Nanobody substitutions against the SnoaL-like protein from Actinophytocola

The surface covered here is mostly helical. One helical stretch offers alanines and a leucine beside a glutamate and an arginine; another carries arginines, acids and a phenylalanine. Nearby loops and a strand add further greasy side chains. The target is the SnoaL-like protein from Actinophytocola, and the binder is a nanobody, numbered sequentially along the chain shown. The structures are computed, and every effect reported here rests on how a structure prediction model scores the interface, not on a measurement.

Target sequence: MLDPIELADRYVAVWNEPSSEVRRATVGALWADDGMHFLQPPDEAAKAAERLSLVAVFQARGHDQLTARVERAYDEFVAPGTMTFRRHGDVARVHDVVRLGWEAVSGDAVVGWGTDVLLLDADGRIRADYQFIEA

Starting binder sequence: QVQLVESGGGLVQPRGSLRLSCAASGFTNTILFMSWYRQAPGKEREMVSTIALFADATNYSDSVKGRFTISRDNAKNTVYLHMNSLKPEDTAVYYCNAITLFSSPWGQGTQVTVSS

This is the structural model for those sequences.
């Protein structure tokens, strides 16, 4: 089982990874085979869903969908040079739950931050990742 | 990135019809919702219609219900606004908006003018 800080650093690093092959390999190493990622819906998406009497649920399951989710975020935000992500604050663990914080940085400005709650399986791989974009 | 291009605006007589188009390009598989907004001179931009791209769900502002229809053609990555029974108060710049997982881009707008 990885040290929680090492896990958190590797987790954040995958979102900045320019190599698609390395991204896929890292997802395979960090998430369980049927691992999940749940994203808190952006406010505008949640509001649009409410206008349509829907509840937005954003998820990825399994390594193929997880890799696609990470690749999309890389292509949208990191590849253009718009921002990079870095771990921020404490890494906490209670039993099989790890909580970590992160920042999105553009140049020398923090332009966003969030929290992920990682539920680990018995082998220390991510079974479920709950991602909260705080700002 | 997602880019949006509107077309189909123009000058139309009262009670006439127009069809606006919004073509999406780039990372279009991240688009969750597409909307039409409009802005008349001196007014705030207002929502006209929204369509979900993952479900059969649409919404319309009260001012256009029964007159306007939003539709999509997924093969062309295009959303349409079918405007019927047009009135002078529908005169505005019409903007297409997409809501993606990561961003909420806007098109440049297309002018609709309904003669009085």

In the starting model, the binder's Phe33 (CDR1) packs on the target's Ala45, Ala48, Ala49 and Leu52. Thr50 (CDR2) hydrogen-bonds to Arg51, and Phe54 (CDR2) packs on the target's Leu54. In CDR3, Phe102 lies against Arg69, Arg72, Ala73, Glu76 and Phe77, while Ser103 hydrogen-bonds to Glu76. This design is the first reference; each step changes one residue of the current reference.

1. The binder's Leu101, in CDR3, packs on the target's Phe58. With respect to the target, would you kindly let me know whether the variant with glutamate in place of Leu101 is predicted to be an improvement on the reference? Yes, a large predicted improvement, and it becomes the new reference. Glu101 still packs on Phe58 and adds salt bridges with Arg69 and Arg72, while the binder's Phe102 now also reaches Leu39. The likely reason is charge: an acid suits a pair of arginines.

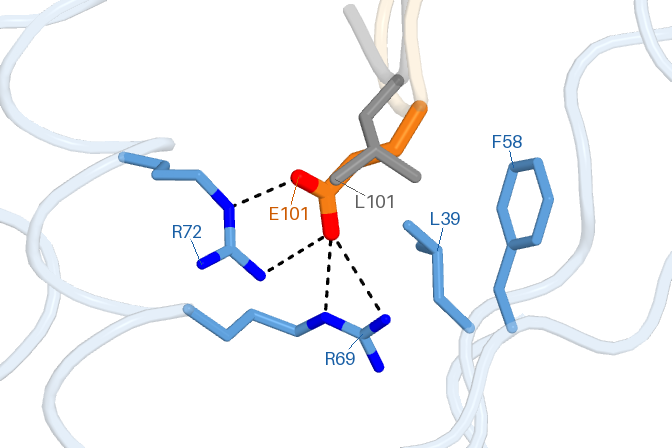
Glutamate (orange) in place of Leu101 (gray), with the target's Leu39, Phe58, Arg69 and Arg72 in blue. Only one of the repeated predictions is pictured each time, with dashes for its possible hydrogen bonds; the discussion ignores those that don't recur across predictions.

2. Phe102, also in CDR3, packs on the target's Leu39, Arg72, Ala73, Glu76 and Phe77. In what direction, if any, would aspartate in place of Phe102 move predicted binding to the target? Downward, and by a large margin; the reference stays as it was. The model no longer places the complex with confidence, so no new contacts can be read. A small, charged side chain probably cannot stand in for a broad aromatic one here.

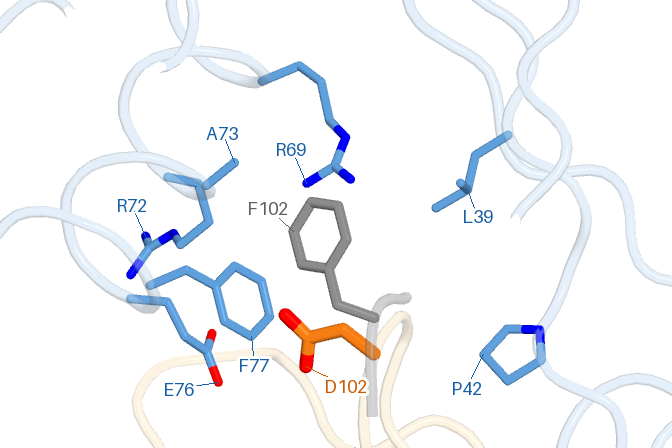
Aspartate in place of Phe102, near the target's Leu39, Arg72, Ala73, Glu76 and Phe77.

3. Phe33, in CDR1, packs on the target's Ala48, Ala49 and Leu52. Which direction does the predicted affinity for the target move with lysine in place of Phe33? Downward, again by a large margin, and the substitution is not kept. Here too the model offers no trustworthy placement from which to read contacts. The likely trouble is a positive charge set against a largely greasy patch.

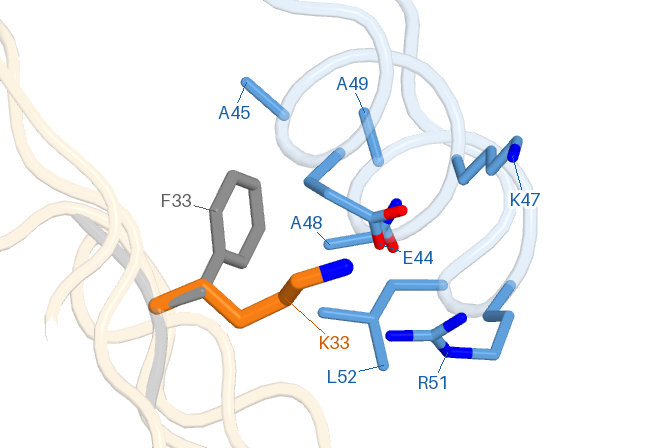
Lysine in place of Phe33, laid onto the earlier design's pose, near the target's Ala48, Ala49, Arg51 and Leu52.

4. Ala52, in CDR2, makes only slight contact with the target's Leu52. I'm sorry to bother you, but could you say whether tryptophan in place of Ala52 is a favourable change for binding the target? No, it is predicted to be plainly unfavourable, and the reference stands. Trp52 finds no lasting contact of its own. Thr50 and Ala57 lose their packing on Leu52, and the binder's Phe54 loses the target's Leu54, although Gln1 and Thr30 gain hydrogen bonds to Glu76 and Phe102 gains packing on Arg69. The bulk of tryptophan may disturb its CDR2 neighbours.

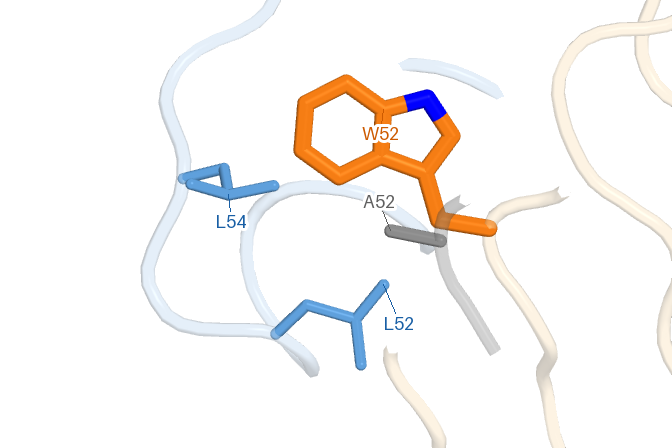
Tryptophan in place of Ala52, near the target's Leu52 and Leu54.

5. Thr58, in CDR2, just grazes the target's Leu52. With respect to the target, is the variant with phenylalanine in place of Thr58 predicted to be an improvement on the reference? No, it comes out roughly equal, and the reference is unchanged. Phe58 of the binder grazes Leu52 much as threonine did. The added aromatic surface seems to find little to pack against.

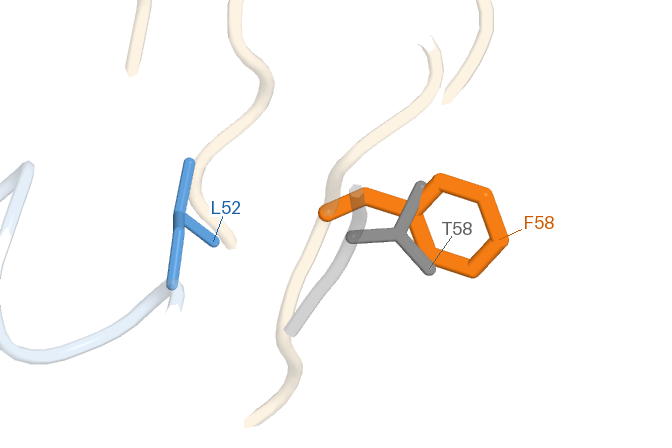
Phenylalanine in place of Thr58, near the target's Leu52.

6. Thr30, in CDR1, packs on the target's Arg72. In what direction, if any, would serine in place of Thr30 move predicted binding to the target? Upward, by a plain margin, and this variant becomes the reference. Ser30 itself touches Arg72 and Glu76 only lightly. Around it, Gln1 gains a backbone-to-backbone hydrogen bond with Glu76, Phe27 packs on Arg72, and Thr100 hydrogen-bonds to Glu76, while Thr50 loses its packing on Leu52. Perhaps the smaller side chain lets its neighbours settle closer, though this is only an inference.

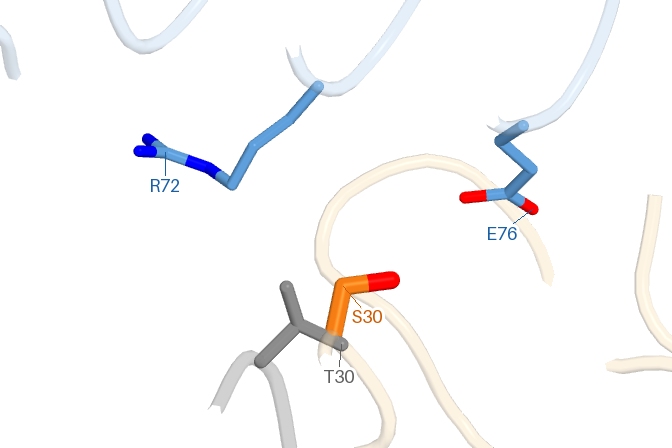
Serine in place of Thr30, near the target's Arg72 and Glu76.

7. Ser103, in CDR3, hydrogen-bonds to the target's Glu76. Which direction does the predicted affinity for the target move with lysine in place of Ser103? Nowhere to speak of; it stays put, and so does the reference. Lys103 forms a salt bridge with Glu76 and packs on Glu76 and Phe77. Meanwhile Phe27 loses its packing on Arg72 and Glu76, and Gln1 exchanges its backbone-to-backbone bond for one from its side chain to the backbone of Glu76. The opposite charges suit each other, but the losses nearby may offset the gain.

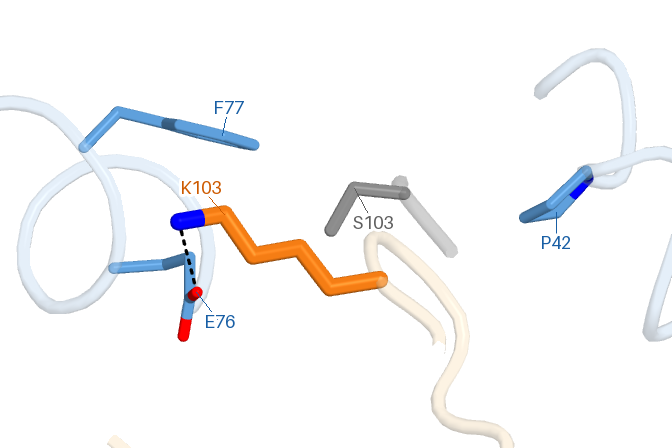
Lysine in place of Ser103, near the target's Pro42, Glu76 and Phe77.

8. Phe102 returns, now packing on the target's Leu39, Arg69, Arg72, Ala73, Phe77 and Ile133. Could you say whether tryptophan in place of Phe102 is a favourable change for binding the target? No, it is predicted to be unfavourable, by a plain margin, and it is set aside. Trp102 touches all the same residues; the only listed loss is Glu101's packing on Leu39. The contacts explain little, though the larger ring system may simply fit less well.

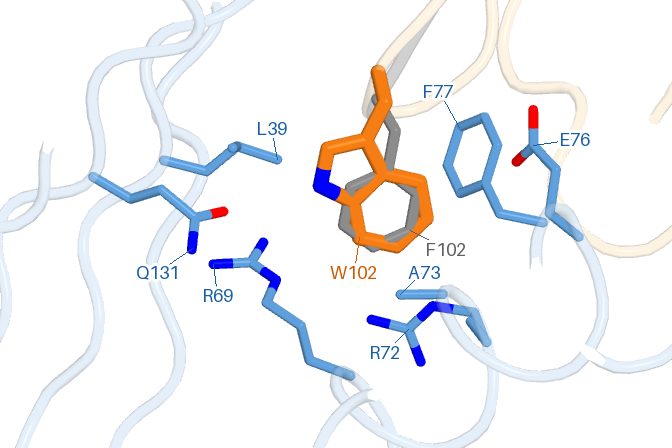
Tryptophan in place of Phe102, near the target's Leu39, Arg69, Arg72, Ala73, Glu76 and Phe77.

9. Ala57, in CDR2, brushes the target's Leu52. Would you kindly let me know whether the variant with isoleucine in place of Ala57 is predicted to be an improvement on the reference? No, the two are roughly equal, and the reference is kept. Ile57 does pack properly on Leu52, as a larger greasy side chain might, yet this extra contact brings no predicted advantage.

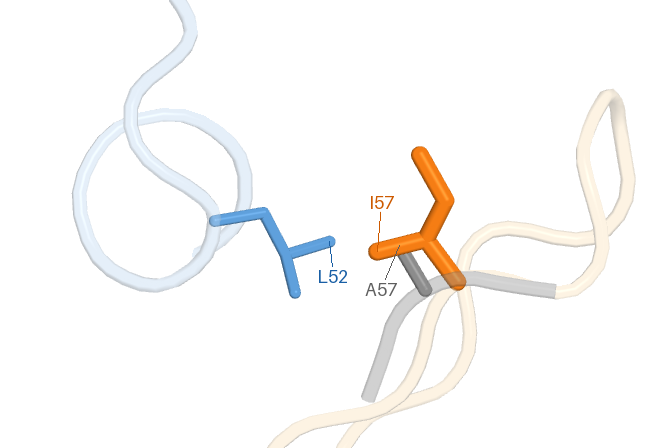
Isoleucine in place of Ala57, near the target's Leu52.

10. Phe27, in CDR1, packs on the target's Arg72, Asp75 and Glu76. In what direction, if any, would leucine in place of Phe27 move predicted binding to the target? In no clear direction; it stays put, and the reference remains. Leu27 keeps Asp75 and Glu76 but gives up Arg72. Gln1 loses its backbone bond to Glu76, and Thr100 loses both its hydrogen bond and its packing there. Why these losses cost nothing in the prediction is not evident from the contacts.

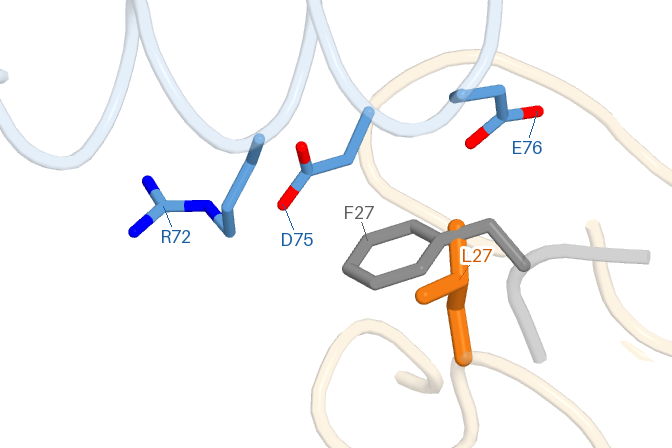
Leucine in place of Phe27, near the target's Arg72, Asp75 and Glu76.

11. The binder's Phe54, in CDR2, packs on the target's Leu54. Which direction does the predicted affinity for the target move with leucine in place of Phe54? Downward, by a plain margin, so the reference stands. The binder's new leucine holds no steady contact with the target, though Ser30 gains a hydrogen bond to Glu76. Leucine is probably too small to cover what the aromatic ring covers.

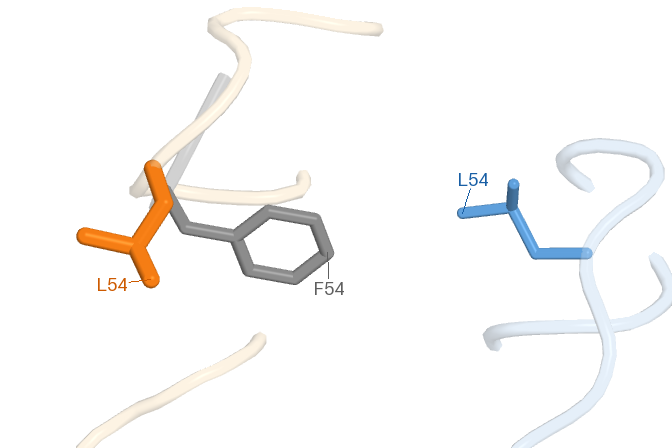
Leucine in place of the binder's Phe54, near the target's Leu54.

12. Thr50, in CDR2, hydrogen-bonds to the target's Arg51. Is lysine in place of Thr50 a favourable change for binding the target? No, it is predicted to be highly unfavourable, and it is not carried forward. Lys50 packs on Ala48 instead. Asn59 loses its packing on Arg51 and its side-chain hydrogen bond to that residue's backbone, and the binder's Phe54 loses the target's Leu54. Two positive charges, Lys50 and Arg51, likely repel each other.

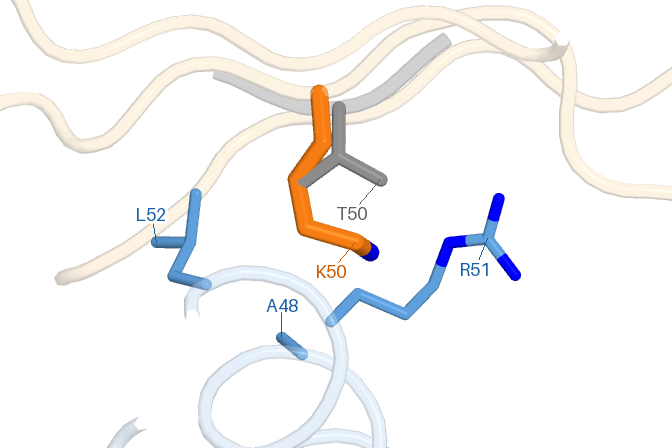
Lysine in place of Thr50, near the target's Ala48, Arg51 and Leu52.

13. Phe33 still packs on the target's Ala48, Ala49 and Leu52. With respect to the target, is the variant with valine in place of Phe33 predicted to be an improvement on the reference? No, it is a plain step backward, and the reference is unchanged. Val33 keeps no steady contact. Thr50 and Asn59 lose hydrogen bonds to Arg51, and Phe54 loses its leucine; new packing by Glu101 on Arg69 and Trp106 on Glu44 does not make up for this. Valine is greasy enough, but probably too small to fill the space.

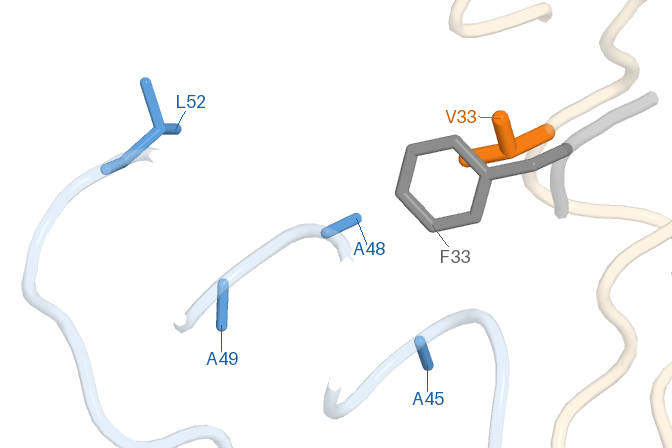
Valine in place of Phe33, near the target's Ala45, Ala48, Ala49 and Leu52.

14. Thr58 comes up again, now in a reference that carries Ser30, and it still only skims the target's Leu52. In what direction, if any, would phenylalanine in place of Thr58 move predicted binding to the target? In no direction; it stays put, and the reference is kept. The new ring also only skims Leu52, while Thr50 gains packing on Ala48. As before, the position seems to lie too far at the margin for size to matter.

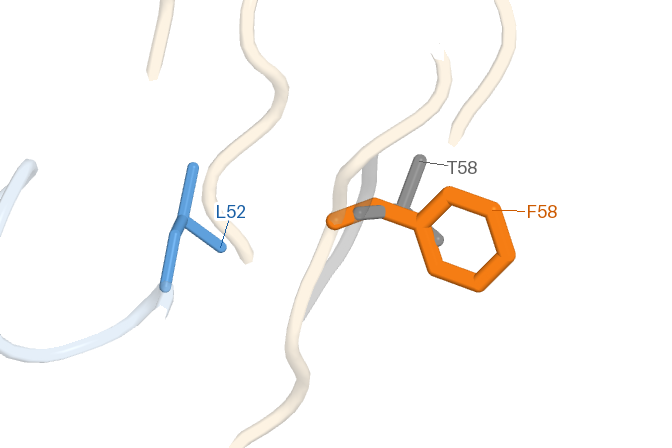
Phenylalanine in place of Thr58, in the reference carrying Ser30, near the target's Leu52.

15. Thr100, in CDR3, both hydrogen-bonds to and packs on the target's Glu76. Which direction does the predicted affinity for the target move with asparagine in place of Thr100? Upward, by a plain margin, and this variant becomes the reference. Asn100 keeps the hydrogen bond but not the packing. In CDR1, Thr28 now packs on Asp75, and Asn29 packs on Arg72 and hydrogen-bonds to its backbone; Gln1 loses its backbone bond to Glu76, and Phe27 its packing on Arg72 and Asp75. A polar side chain suits Glu76, but threonine is polar too, so the gain may come from the rearranged CDR1.

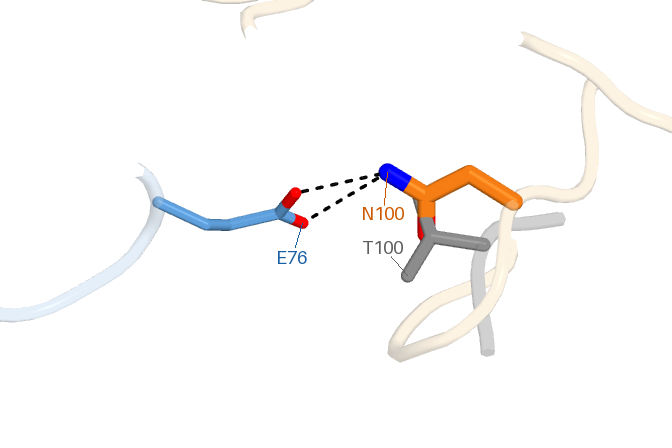
Asparagine in place of Thr100, near the target's Glu76.

16. Phe102 now packs on the target's Leu39, Arg72, Ala73, Glu76 and Phe77. Could you say whether tryptophan in place of Phe102, tried this time beside Asn100, is a favourable change for binding the target? No, it is predicted to be highly unfavourable, and the reference stands. Trp102 touches the same five residues, and Glu101 gains packing on Leu39, but Thr28 loses Asp75 and Ser103 loses its hydrogen bond to Glu76. Tryptophan's extra bulk may upset these neighbours.

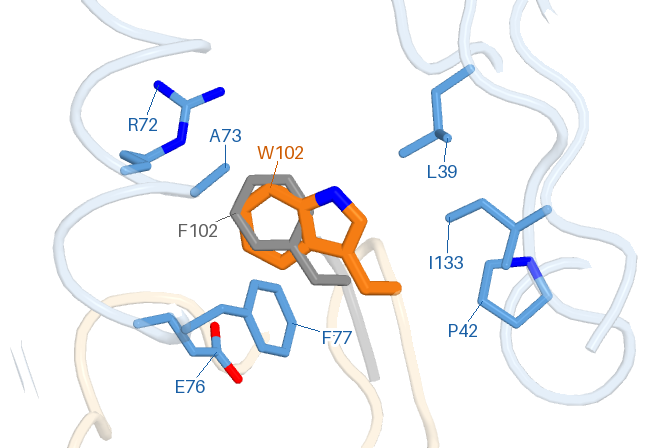
Tryptophan in place of Phe102, in the reference carrying Asn100, near the target's Leu39, Arg72, Ala73, Glu76 and Phe77.

The best design overall is therefore the one from step 15, with Ser30, Asn100 and Glu101. It is predicted to be far better than the starting binder, and its modelled interface is confident.

Final binder sequence: QVQLVESGGGLVQPRGSLRLSCAASGFTNSILFMSWYRQAPGKEREMVSTIALFADATNYSDSVKGRFTISRDNAKNTVYLHMNSLKPEDTAVYYCNAINEFSSPWGQGTQVTVSS

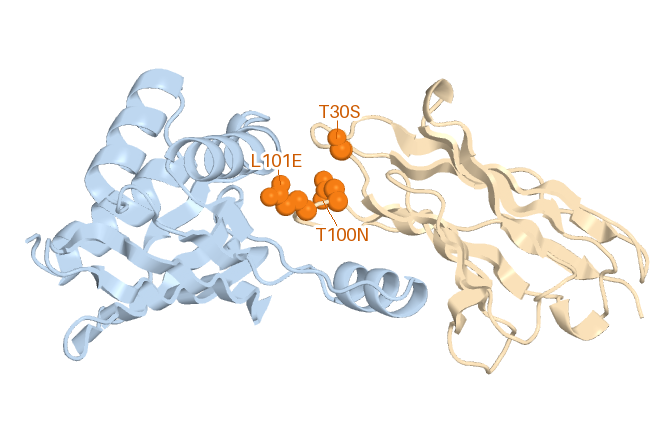
The whole final complex, with the target in pale blue, the binder in pale orange and the side chains that differ from the start as orange spheres.

What does this target want from a binder? The predictions favor an acid at position 101, facing Arg69 and Arg72, and this is the largest gain seen. They favor phenylalanine at 102 and 33: aspartate or tryptophan at 102 lowers the prediction, as does lysine or valine at 33. Phenylalanine at 54 is preferred to leucine, to cover the target's Leu54. Position 50, beside Arg51, favors a small polar residue such as threonine and should not carry lysine. Near Glu76, asparagine at 100 and serine at 30 are favored over threonine, though the reasons are less certain. Position 103 accepts either serine or lysine, and 27 either phenylalanine or leucine. At the edge near Leu52, positions 57 and 58 gain nothing from added bulk, and tryptophan at 52 is best avoided. The broader lesson is to match charge to the arginines, keep aromatic rings where they already fit, and not to expect each added contact to improve the prediction.